Which substitutions suit a nanobody against the DUF1858 domain-containing protein?

The surface that this nanobody covers on its target, the DUF1858 domain-containing protein, is mostly hydrophobic. It is built from helices and the loops beside them, with a few charged residues around it. The poses and binding effects given here are plausible, but they are computed predictions, not measurements.

Target sequence: MTVKERKITPDSTIEDIVTRYPDSVDVFFKHGIPAIACGAPIWGTVKENAERYGVKDLDALLDELNAVAEKSGGMFILKIDTNEKEEQDGTEKERP

Starting nanobody, the first parent sequence: QVQLQESGGGLVQAGGSLKLSCTASGLISNINYMGWFRQIARKKREFVASIFLSDGETNYLDSVKGRFIISRDDAKNTLYLQMNSLKPEDTAVYYCAARVVLFSGYSAKKENYWGQGTQVTVSS

The two are predicted to dock like this:
């Protein structure tokens, strides 16, 4: 059994990554990639954009992206909901 | 804006089965993820199961894996949770959830929508 299987590879597209894992936008930004431009995901793969934007450590980028993806299960989704919820106390519990 | 309506809850004996439904309406084209959460009395809402709509990848809470099956009917915009081999500890209010991802300028924004919940009670 592989202890650490990467879901995000150099051939994964930016659009797929940011659509599945919106928190990845900040990871891309940290590494110098403007994953969203003009209100849309930029074109191409991680590899292509790492070359275009001069990413120095592709493996580190991929590791950080996959860390966001590993948090995508129930625990990660709950954390994201909590962040959104804390800005609007109690509104998620309002009955229709 | 997205509206979610759950149905299918009820009272069932341990070992029994229920199938929950959740119909999505409104501005549903940007939903990228749907799932089920549950709230056991006086506890925090916990994740149960999810499905990514783009490729159908599913995830499950470990304690329900093998017993619960999430699925979706794209034509009806309806999410299902087939719950088998039910146990008293599965008693909870079950909530349907949807995540919308919107892109604006240089950022992504997440919006989460919840249904009203449907009660599932498993008697011993």

In the starting model, the long CDR3 loop covers most of the hydrophobic surface. Binder Phe103 sits among target Val18, Thr19, Ile36 and Pro41, while binder Val101, Ala108 and Lys110 lie against target Pro22. CDR2 supplies acids, Asp55 and Glu57, that pair with target Arg20, and Glu57 also pairs with target Lys7. Each mutant below is compared with the parent sequence of its moment.

1. What happens when an acid in CDR2 becomes a base and a small CDR3 residue loses its side chain, in p.Glu57Arg + p.Ser107Gly? Prediction: this mutant ranks worse, and the parent sequence stays. Glu57 forms salt bridges with target Lys7 and Arg20, and Ser107 only brushes Val25 and Ile36. The mutant's own contacts cannot be read reliably. A likely reason is that Arg57 sets a positive charge near two others, though the share of Gly107 is unknown.

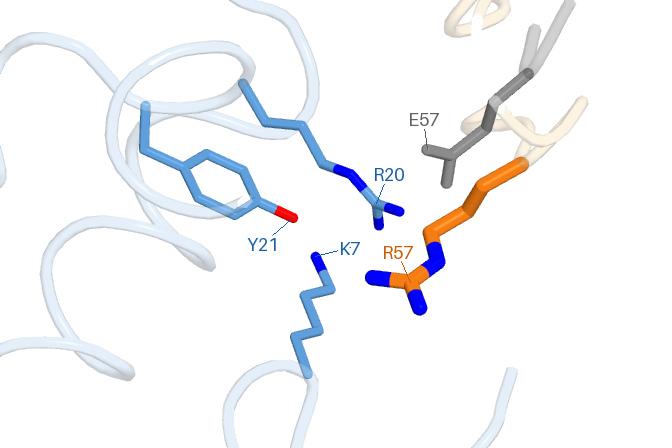
Close-up of p.Glu57Arg near target Lys7, Arg20 and Tyr21, with the old side chain gray, the new one orange and the target's residues blue. Throughout, dashed lines are the polar contacts of just the one model drawn; the discussion ignores those that don't recur across predictions.

2. Can CDR1 take an acid while the residue just before CDR2's tip gains an aromatic ring, in p.Tyr33Asp + p.Ser50Tyr? Prediction: binding is essentially unchanged, so the parent sequence is kept. Neither original residue has a steady target contact. In the mutant, Asp33 grazes Phe76 and Tyr50 rests on Gly73, but the pose shifts and the Asn32 side chain loses its hydrogen bond to the backbone of Thr19. The new aromatic contact may offset that loss.

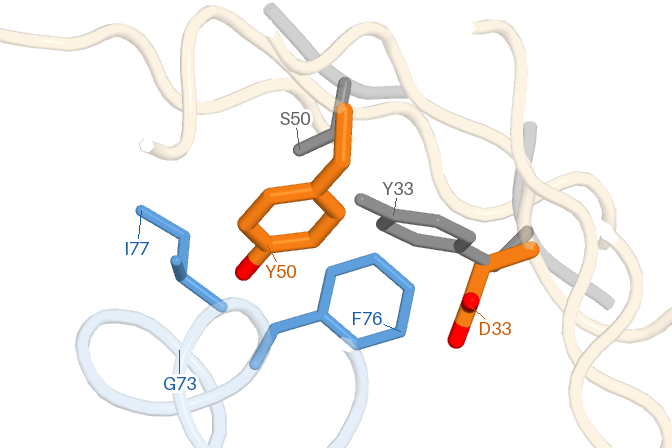
Close-up of p.Tyr33Asp and p.Ser50Tyr with target Gly73, Phe76 and Ile77.

3. How does CDR3 respond to a slightly larger aliphatic residue at one position and a polar one in place of an aromatic, in p.Val101Leu + p.Phe103Gln? Prediction: the mutant is a far poorer predicted binder and is not carried forward. Val101 packs against Pro22, and Phe103 against Val18, Thr19, Ile36 and Pro41. No dependable contacts replace these. Polar Gln103 probably suits such hydrophobic surroundings badly, but the pair does not show how much Leu101 matters.

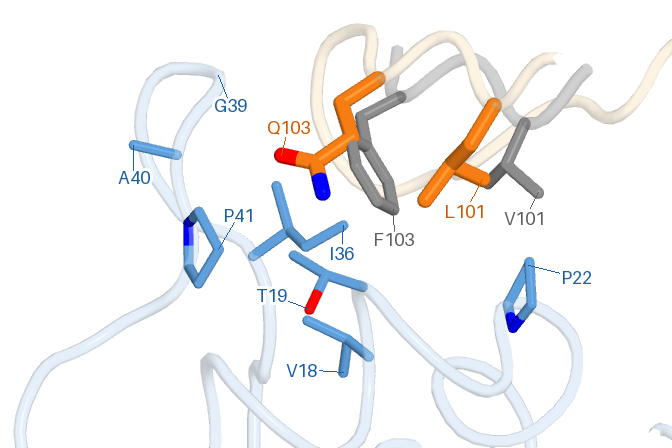
Close-up of p.Val101Leu and p.Phe103Gln with target Val18, Thr19, Pro22, Ile36, Gly39, Ala40 and Pro41.

4. Does a shorter acid in CDR2 serve as well as the longer one when a CDR3 tyrosine also becomes serine, in p.Glu57Asp + p.Tyr106Ser? Prediction: the mutant ranks level with the parent sequence, which remains in place. Glu57's salt bridges with Lys7 and Arg20 shrink to a light touch of Asp57 on Arg20. Tyr106 gives up its packing on Ala37, and Ser106 merely grazes Val25 and Ile36. Asp57 does keep the negative charge, but with thinner contacts and a shifted pose, the contacts do not really explain the even result.

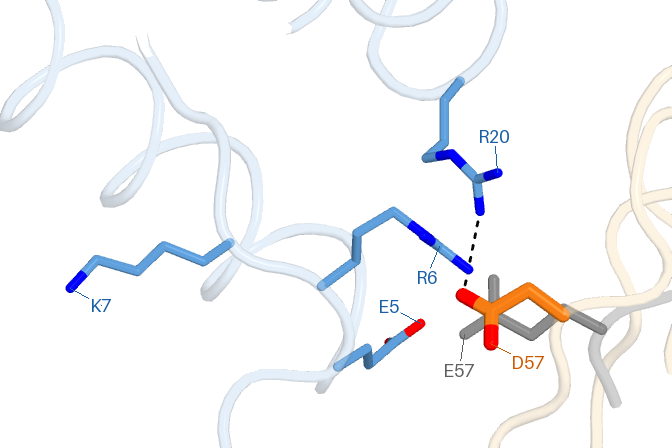
Close-up of p.Glu57Asp with target Glu5, Arg6, Lys7 and Arg20.

5. What if the large CDR3 aromatic becomes an acid and a nearby glycine gains an aliphatic side chain, in p.Phe103Asp + p.Gly105Leu? Prediction: this pair is predicted to weaken binding, and the parent sequence stands. Phe103 fills a hydrophobic area lined by Val18, Thr19, Ile36 and Pro41, while Gly105 shares backbone hydrogen bonds with Cys38 and Gly39. The mutant's pose is too uncertain to show what survives. A charged Asp103 is a plausible cause, since it offers no hydrophobic surface, but Leu105 may contribute.

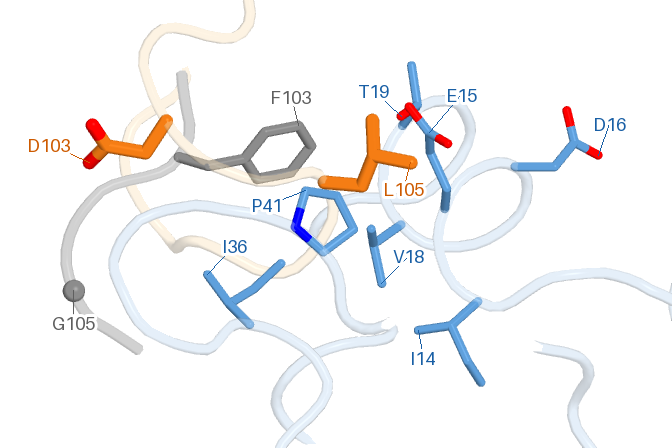
Close-up of p.Phe103Asp and p.Gly105Leu, with the mutant laid onto the parent's pose, near target Ile14, Glu15, Asp16, Val18, Thr19, Ile36 and Pro41.

6. Can the same glycine become leucine when its neighbor turns into glycine, in p.Ser104Gly + p.Gly105Leu? Prediction: there is no real change in rank, and the parent sequence is retained. Ser104 had only a slight contact with Gly39, whereas Gly104 makes a backbone hydrogen bond with it. Leu105 keeps the backbone hydrogen bonds with Cys38 and Gly39 and adds packing on Cys38. Those bonds belong to the backbone, which probably explains how a new side chain can be tolerated here.

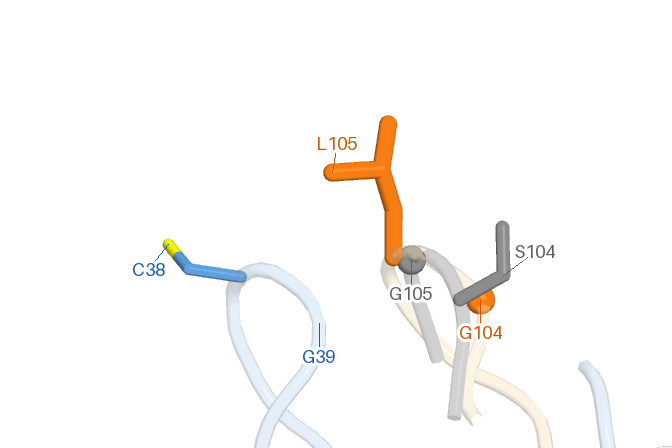
Close-up of p.Ser104Gly and p.Gly105Leu with target Cys38 and Gly39.

7. Is a smaller hydrophobic residue enough at position 103 if position 108, also in CDR3, becomes bulkier, in p.Phe103Val + p.Ala108Ile? Prediction: the mutant ranks worse, leaving the parent sequence unchanged. The parent has Phe103 against Val18, Thr19, Ile36 and Pro41, and Ala108 against Pro22. Neither replacement has a trustworthy modelled contact. Val103 is hydrophobic but much smaller than Phe, so it may fill the space poorly; Ile108 could equally be at fault.

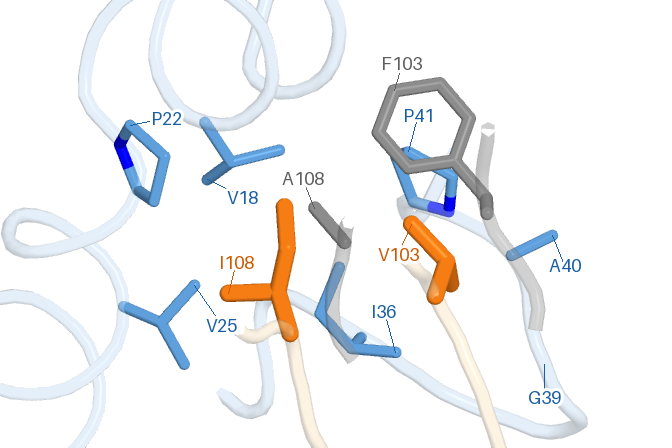
Close-up of p.Phe103Val and p.Ala108Ile with target Val18, Pro22, Val25, Ile36, Gly39, Ala40 and Pro41.

8. What follows when a CDR2 acid becomes a large aromatic and the CDR3 aromatic becomes polar, in p.Asp55Trp + p.Phe103Gln? Prediction: a much worse rank, so the parent sequence holds. Asp55 pairs with Arg20 in a salt bridge, and Phe103 packs on Val18, Thr19, Ile36 and Pro41. The mutant gives no reliable picture of new contacts. Trp55 has no charge to pair with Arg20, and Gln103 is less hydrophobic than Phe, so either or both could account for the drop.

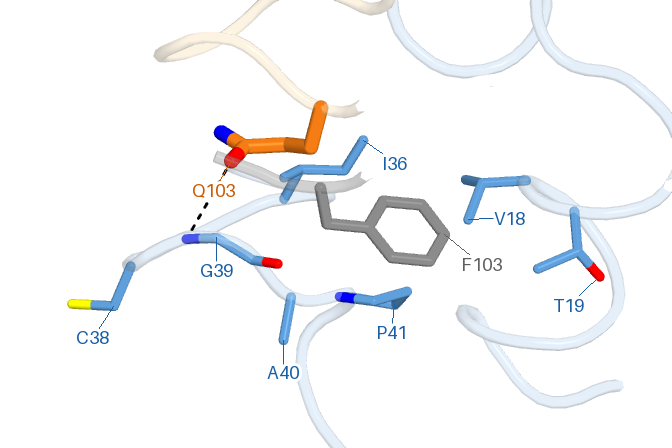
Close-up of p.Phe103Gln with target Val18, Thr19, Ile36, Cys38, Gly39, Ala40 and Pro41.

9. In CDR3, what is the effect of adding a side chain at one position and removing one at another, in p.Gly105Leu + p.Ala108Gly? Prediction: binding is predicted to weaken greatly, and the parent sequence goes on. Gly105 had backbone hydrogen bonds with Cys38 and Gly39, and Ala108 packed on Pro22; the new contacts cannot be resolved. Leu105 held level beside Gly104, so suspicion falls on the lost Ala108 side chain, or on the combination, without settling the matter.

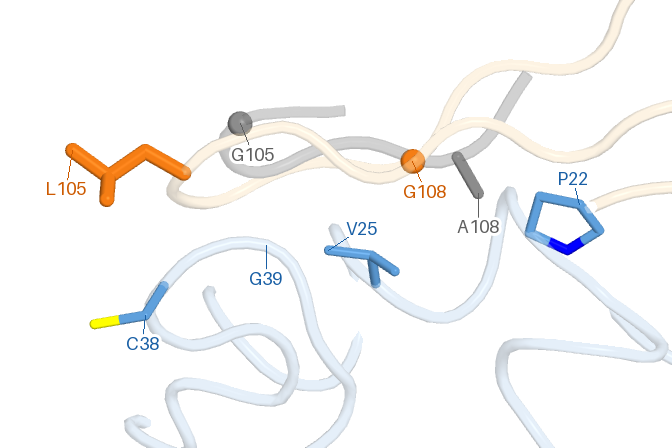
Close-up of p.Gly105Leu and p.Ala108Gly with target Pro22, Val25, Cys38 and Gly39.

10. Can CDR2 exchange its phenylalanine for histidine while a nearby serine becomes tyrosine, in p.Phe52His + p.Ser54Tyr? Prediction: the mutant is a poorer predicted binder and is set aside. Phe52 packs on Arg20, which Ser54 only skims. How the replacements sit is unclear. His52 is smaller and more polar than Phe, which may cost packing, but Tyr54 changed too and its effect cannot be separated.

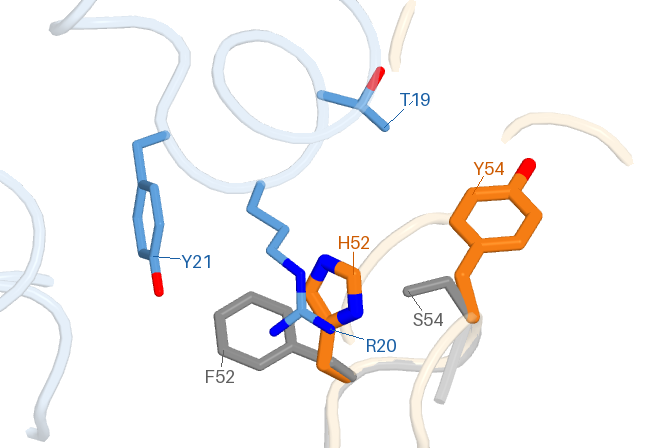
Close-up of p.Phe52His and p.Ser54Tyr, with the mutant laid onto the parent's pose, near target Thr19, Arg20 and Tyr21.

11. What if the shorter CDR2 acid is combined with a small polar residue in CDR3, in p.Glu57Asp + p.Phe103Ser? Prediction: this mutant ranks far worse, and the parent sequence stays put. Glu57's salt bridges with Lys7 and Arg20 and Phe103's packing on Val18, Thr19, Ile36 and Pro41 are both put at risk, with no clear pose to show what remains. Asp57 was neutral beside Ser106, so Ser103, small and polar, is the likelier cause, though not an isolated one.

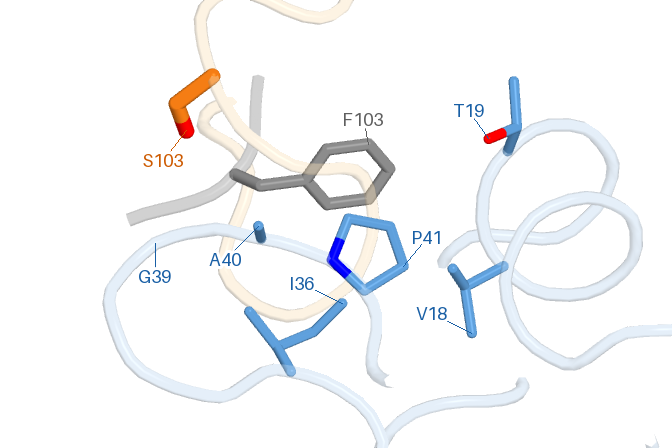
Close-up of p.Phe103Ser, with the mutant laid onto the parent's pose, near target Val18, Thr19, Ile36, Gly39, Ala40 and Pro41.

12. Could a large aromatic at position 108 make up for having no side chain at position 103, in p.Phe103Gly + p.Ala108Trp? Prediction: the mutant is a far poorer predicted binder, and the parent sequence is kept. Phe103 had covered Val18, Thr19, Ile36 and Pro41, and Ala108 had met Pro22. The model does not place the new residues with confidence. Gly103 removes all the aromatic bulk, a probable loss, while Trp108 may simply be too large where Ala sat.

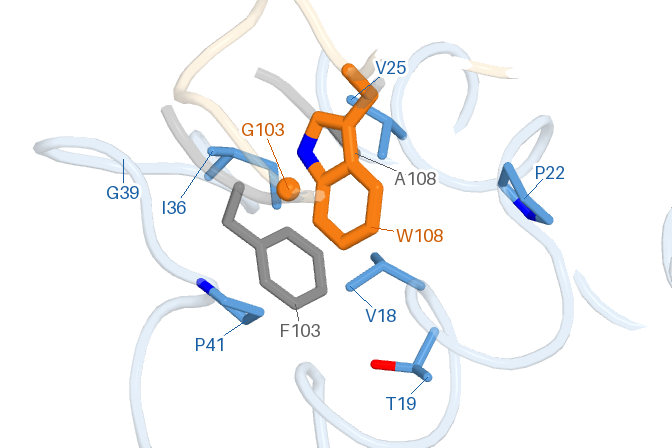
Close-up of p.Phe103Gly and p.Ala108Trp with target Val18, Thr19, Pro22, Val25, Ile36, Gly39 and Pro41.

13. Near the end of CDR3, what do an added aromatic and the removal of a positive charge do, in p.Ser107Tyr + p.Lys110Val? Prediction: this mutant ranks better and becomes the new parent sequence. Lys110 packed on Pro22 and formed a salt bridge with Asp23; Val110 keeps the packing but not the charge pair. Tyr107 only brushes Ile36, and Ala108 no longer packs on Pro22. An uncharged, hydrophobic residue may simply suit Pro22 better, but Tyr107 could share the credit.

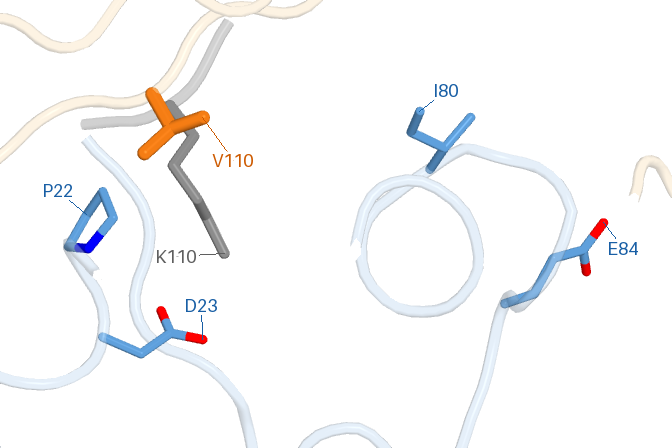
Close-up of p.Lys110Val with target Pro22, Asp23, Ile80 and Glu84.

14. What do a positive charge in CDR2 and a large aromatic at the start of CDR3 bring, in p.Ser54Lys + p.Ala97Trp? Prediction: the pair is predicted to strengthen binding, and it is now the parent sequence. Neither original residue touched the target steadily. Trp97 packs on Phe76, and Lys54 lightly touches Asp16, which carries the opposite charge. The pose shifts, and Asn32's side chain loses its hydrogen bond to the Thr19 backbone. The new aromatic contact probably outweighs that loss, though the two substitutions are not separated.

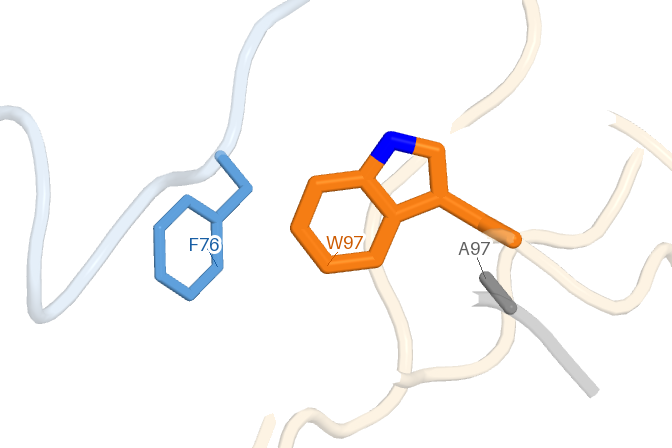
Close-up of p.Ala97Trp with target Phe76.

15. How does the nanobody fare with a polar residue in CDR1 and a proline in CDR3, in p.Ile28Thr + p.Val110Pro? Prediction: it is a better predicted binder, and this mutant takes over as the parent sequence. Residue 28 has no steady contact before or after, and Pro110 still packs on Pro22. As the pose shifts, Asn32 packs on Thr19, Phe37 on Ile80 and Phe47 on Ile77, while Gly105 loses its backbone hydrogen bond with Cys38. The added hydrophobic packing may explain the gain, but which substitution causes it is open.

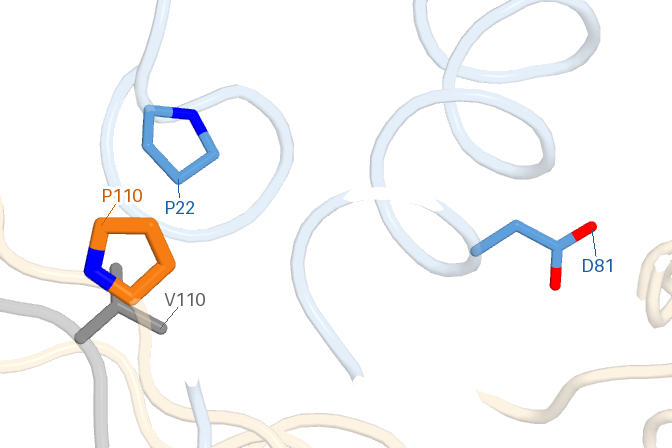
Close-up of p.Val110Pro with target Pro22 and Asp81.

16. Does this parent accept a smaller polar residue in CDR1 together with leucine in CDR3, in p.Asn30Ser + p.Val101Leu? Prediction: the mutant ranks far worse and is dropped. Residue 30 touches nothing steadily either way, and Leu101 still packs on Thr19 and Pro22. Asn32, Phe103 and Pro110 lose packing, on Thr19, Thr19 and Pro22 respectively. Yet the side chains of Asn32 and Arg99 gain hydrogen bonds to the Thr19 backbone, and Arg99 packs on Pro22. These mixed changes do not explain so large a drop.

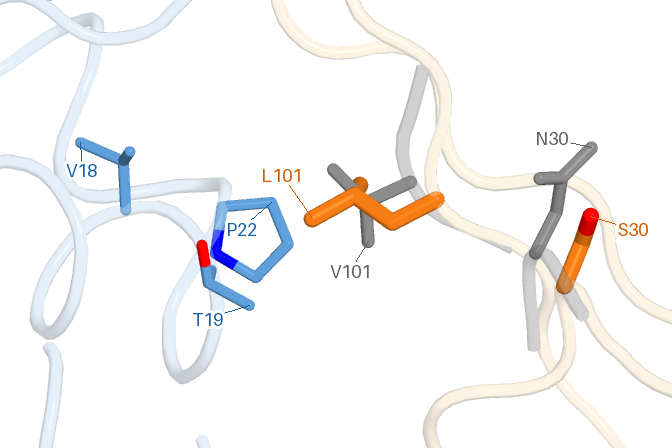
Close-up of p.Asn30Ser and p.Val101Leu with target Val18, Thr19 and Pro22.

17. What if the CDR1 tyrosine is cut back to alanine alongside the same CDR3 leucine, in p.Tyr33Ala + p.Val101Leu? Prediction: binding is predicted to weaken, and the parent sequence remains. Tyr33 packs on Arg20 and its side chain hydrogen-bonds to that residue's backbone; Ala33 just grazes Met75. Leu101 keeps its contacts with Thr19 and Pro22. Asn32 and Arg99 gain hydrogen bonds to the Thr19 backbone and Asn59 gains one to Lys7, but Asn32's packing on Thr19 and Phe47's on Ile77 disappear. Ala33 can supply neither the ring nor the hydrogen bond, a likely part of the loss.

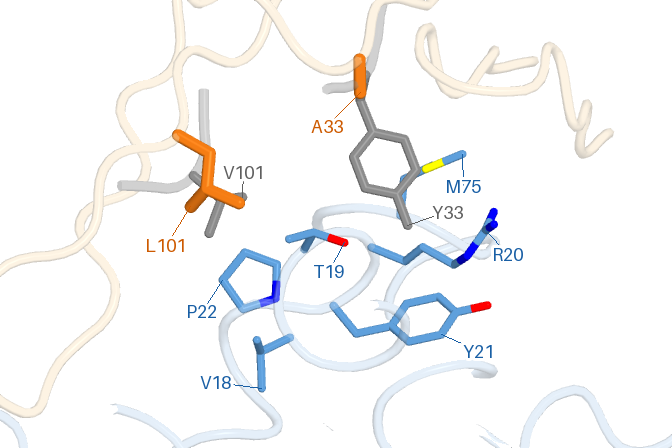
Close-up of p.Tyr33Ala and p.Val101Leu with target Val18, Thr19, Arg20, Tyr21, Pro22 and Met75.

18. Can a new hydrophobic residue late in CDR3 balance the same CDR1 truncation, in p.Tyr33Ala + p.Asn112Ile? Prediction: the mutant ranks worse, and the parent sequence is unchanged. Tyr33's hydrogen bond and packing at Arg20 vanish, with nothing steady from Ala33. Ile112 gains packing on Ile80, and Arg99 a hydrogen bond to the Thr19 backbone. The pose shifts, however, and Phe37 leaves Ile80 while Phe52 and Val101 leave Thr19. Losing Tyr33 is again a plausible cause, though not a proven one.

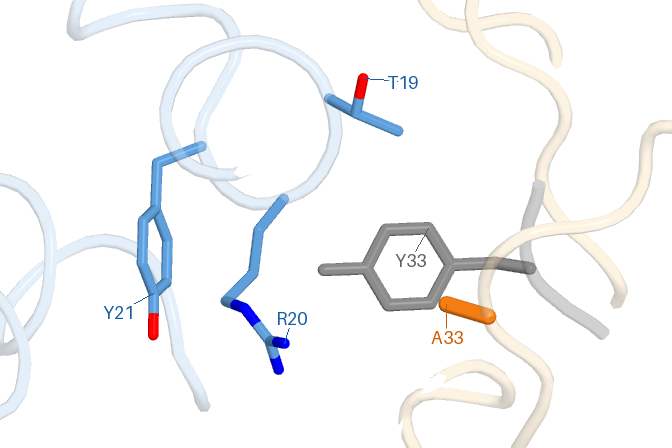
Close-up of p.Tyr33Ala with target Thr19, Arg20 and Tyr21.

The best design overall is the mutant from paragraph 15. It differs from the start by p.Ile28Thr + p.Ser54Lys + p.Ala97Trp + p.Ser107Tyr + p.Lys110Pro, and it ranks far better in the predictions, with a moderately confident interface.

Final nanobody sequence: QVQLQESGGGLVQAGGSLKLSCTASGLTSNINYMGWFRQIARKKREFVASIFLKDGETNYLDSVKGRFIISRDDAKNTLYLQMNSLKPEDTAVYYCWARVVLFSGYYAKPENYWGQGTQVTVSS

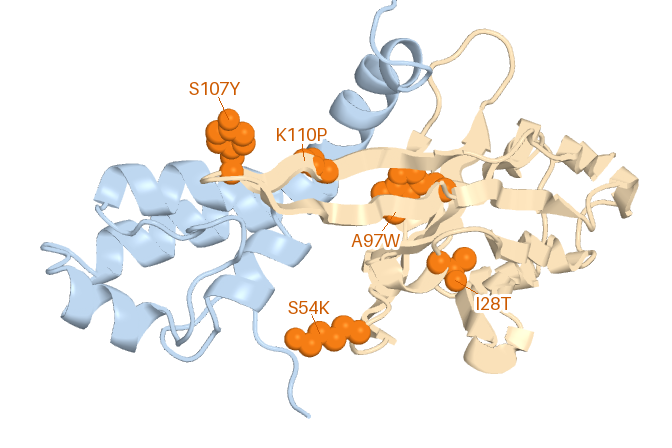
The whole final complex, with the target pale blue, the binder pale orange and the side chains that differ from the start shown as orange spheres.

What does this target want from a binder? The predictions favor a large aromatic at binder position 103, facing target Val18, Thr19, Ile36 and Pro41. Gln, Asp, Val, Ser and Gly there all accompany losses, although always with a second substitution. Against target Pro22, they favor a compact residue at 108, where Ala sits in the best design and Ile, Trp and Gly all appear in poorer mutants. At 110, uncharged Val and then Pro come with gains. Val101 is best left alone, since Leu appears only in losing pairs, but its own effect is never isolated.

Around target Arg20, an acid at 55 and another at 57 are favored. Asp can stand in for Glu at 57 in one pairing, while Arg there is best avoided. Phe52 also appears worth keeping. Tyr33 matters in the later pose, where both Ala mutants lose, whereas Asp was neutral in the starting pose, which gave Tyr33 no steady contact.

On the helix carrying target Phe76, Ile77 and Ile80, the predictions favor hydrophobic contact, with Trp97 on Phe76 and Phe47 and Phe37 on the two isoleucines. By target Cys38 and Gly39, the backbone around binder 105 does the work, so the side chain there may vary, as the level result with Leu105 and Gly104 suggests. The main things to avoid are a polar, charged or small residue at 103 and a positive charge at 57. Because every mutant carries two substitutions, these lessons are leanings to test, not settled rules.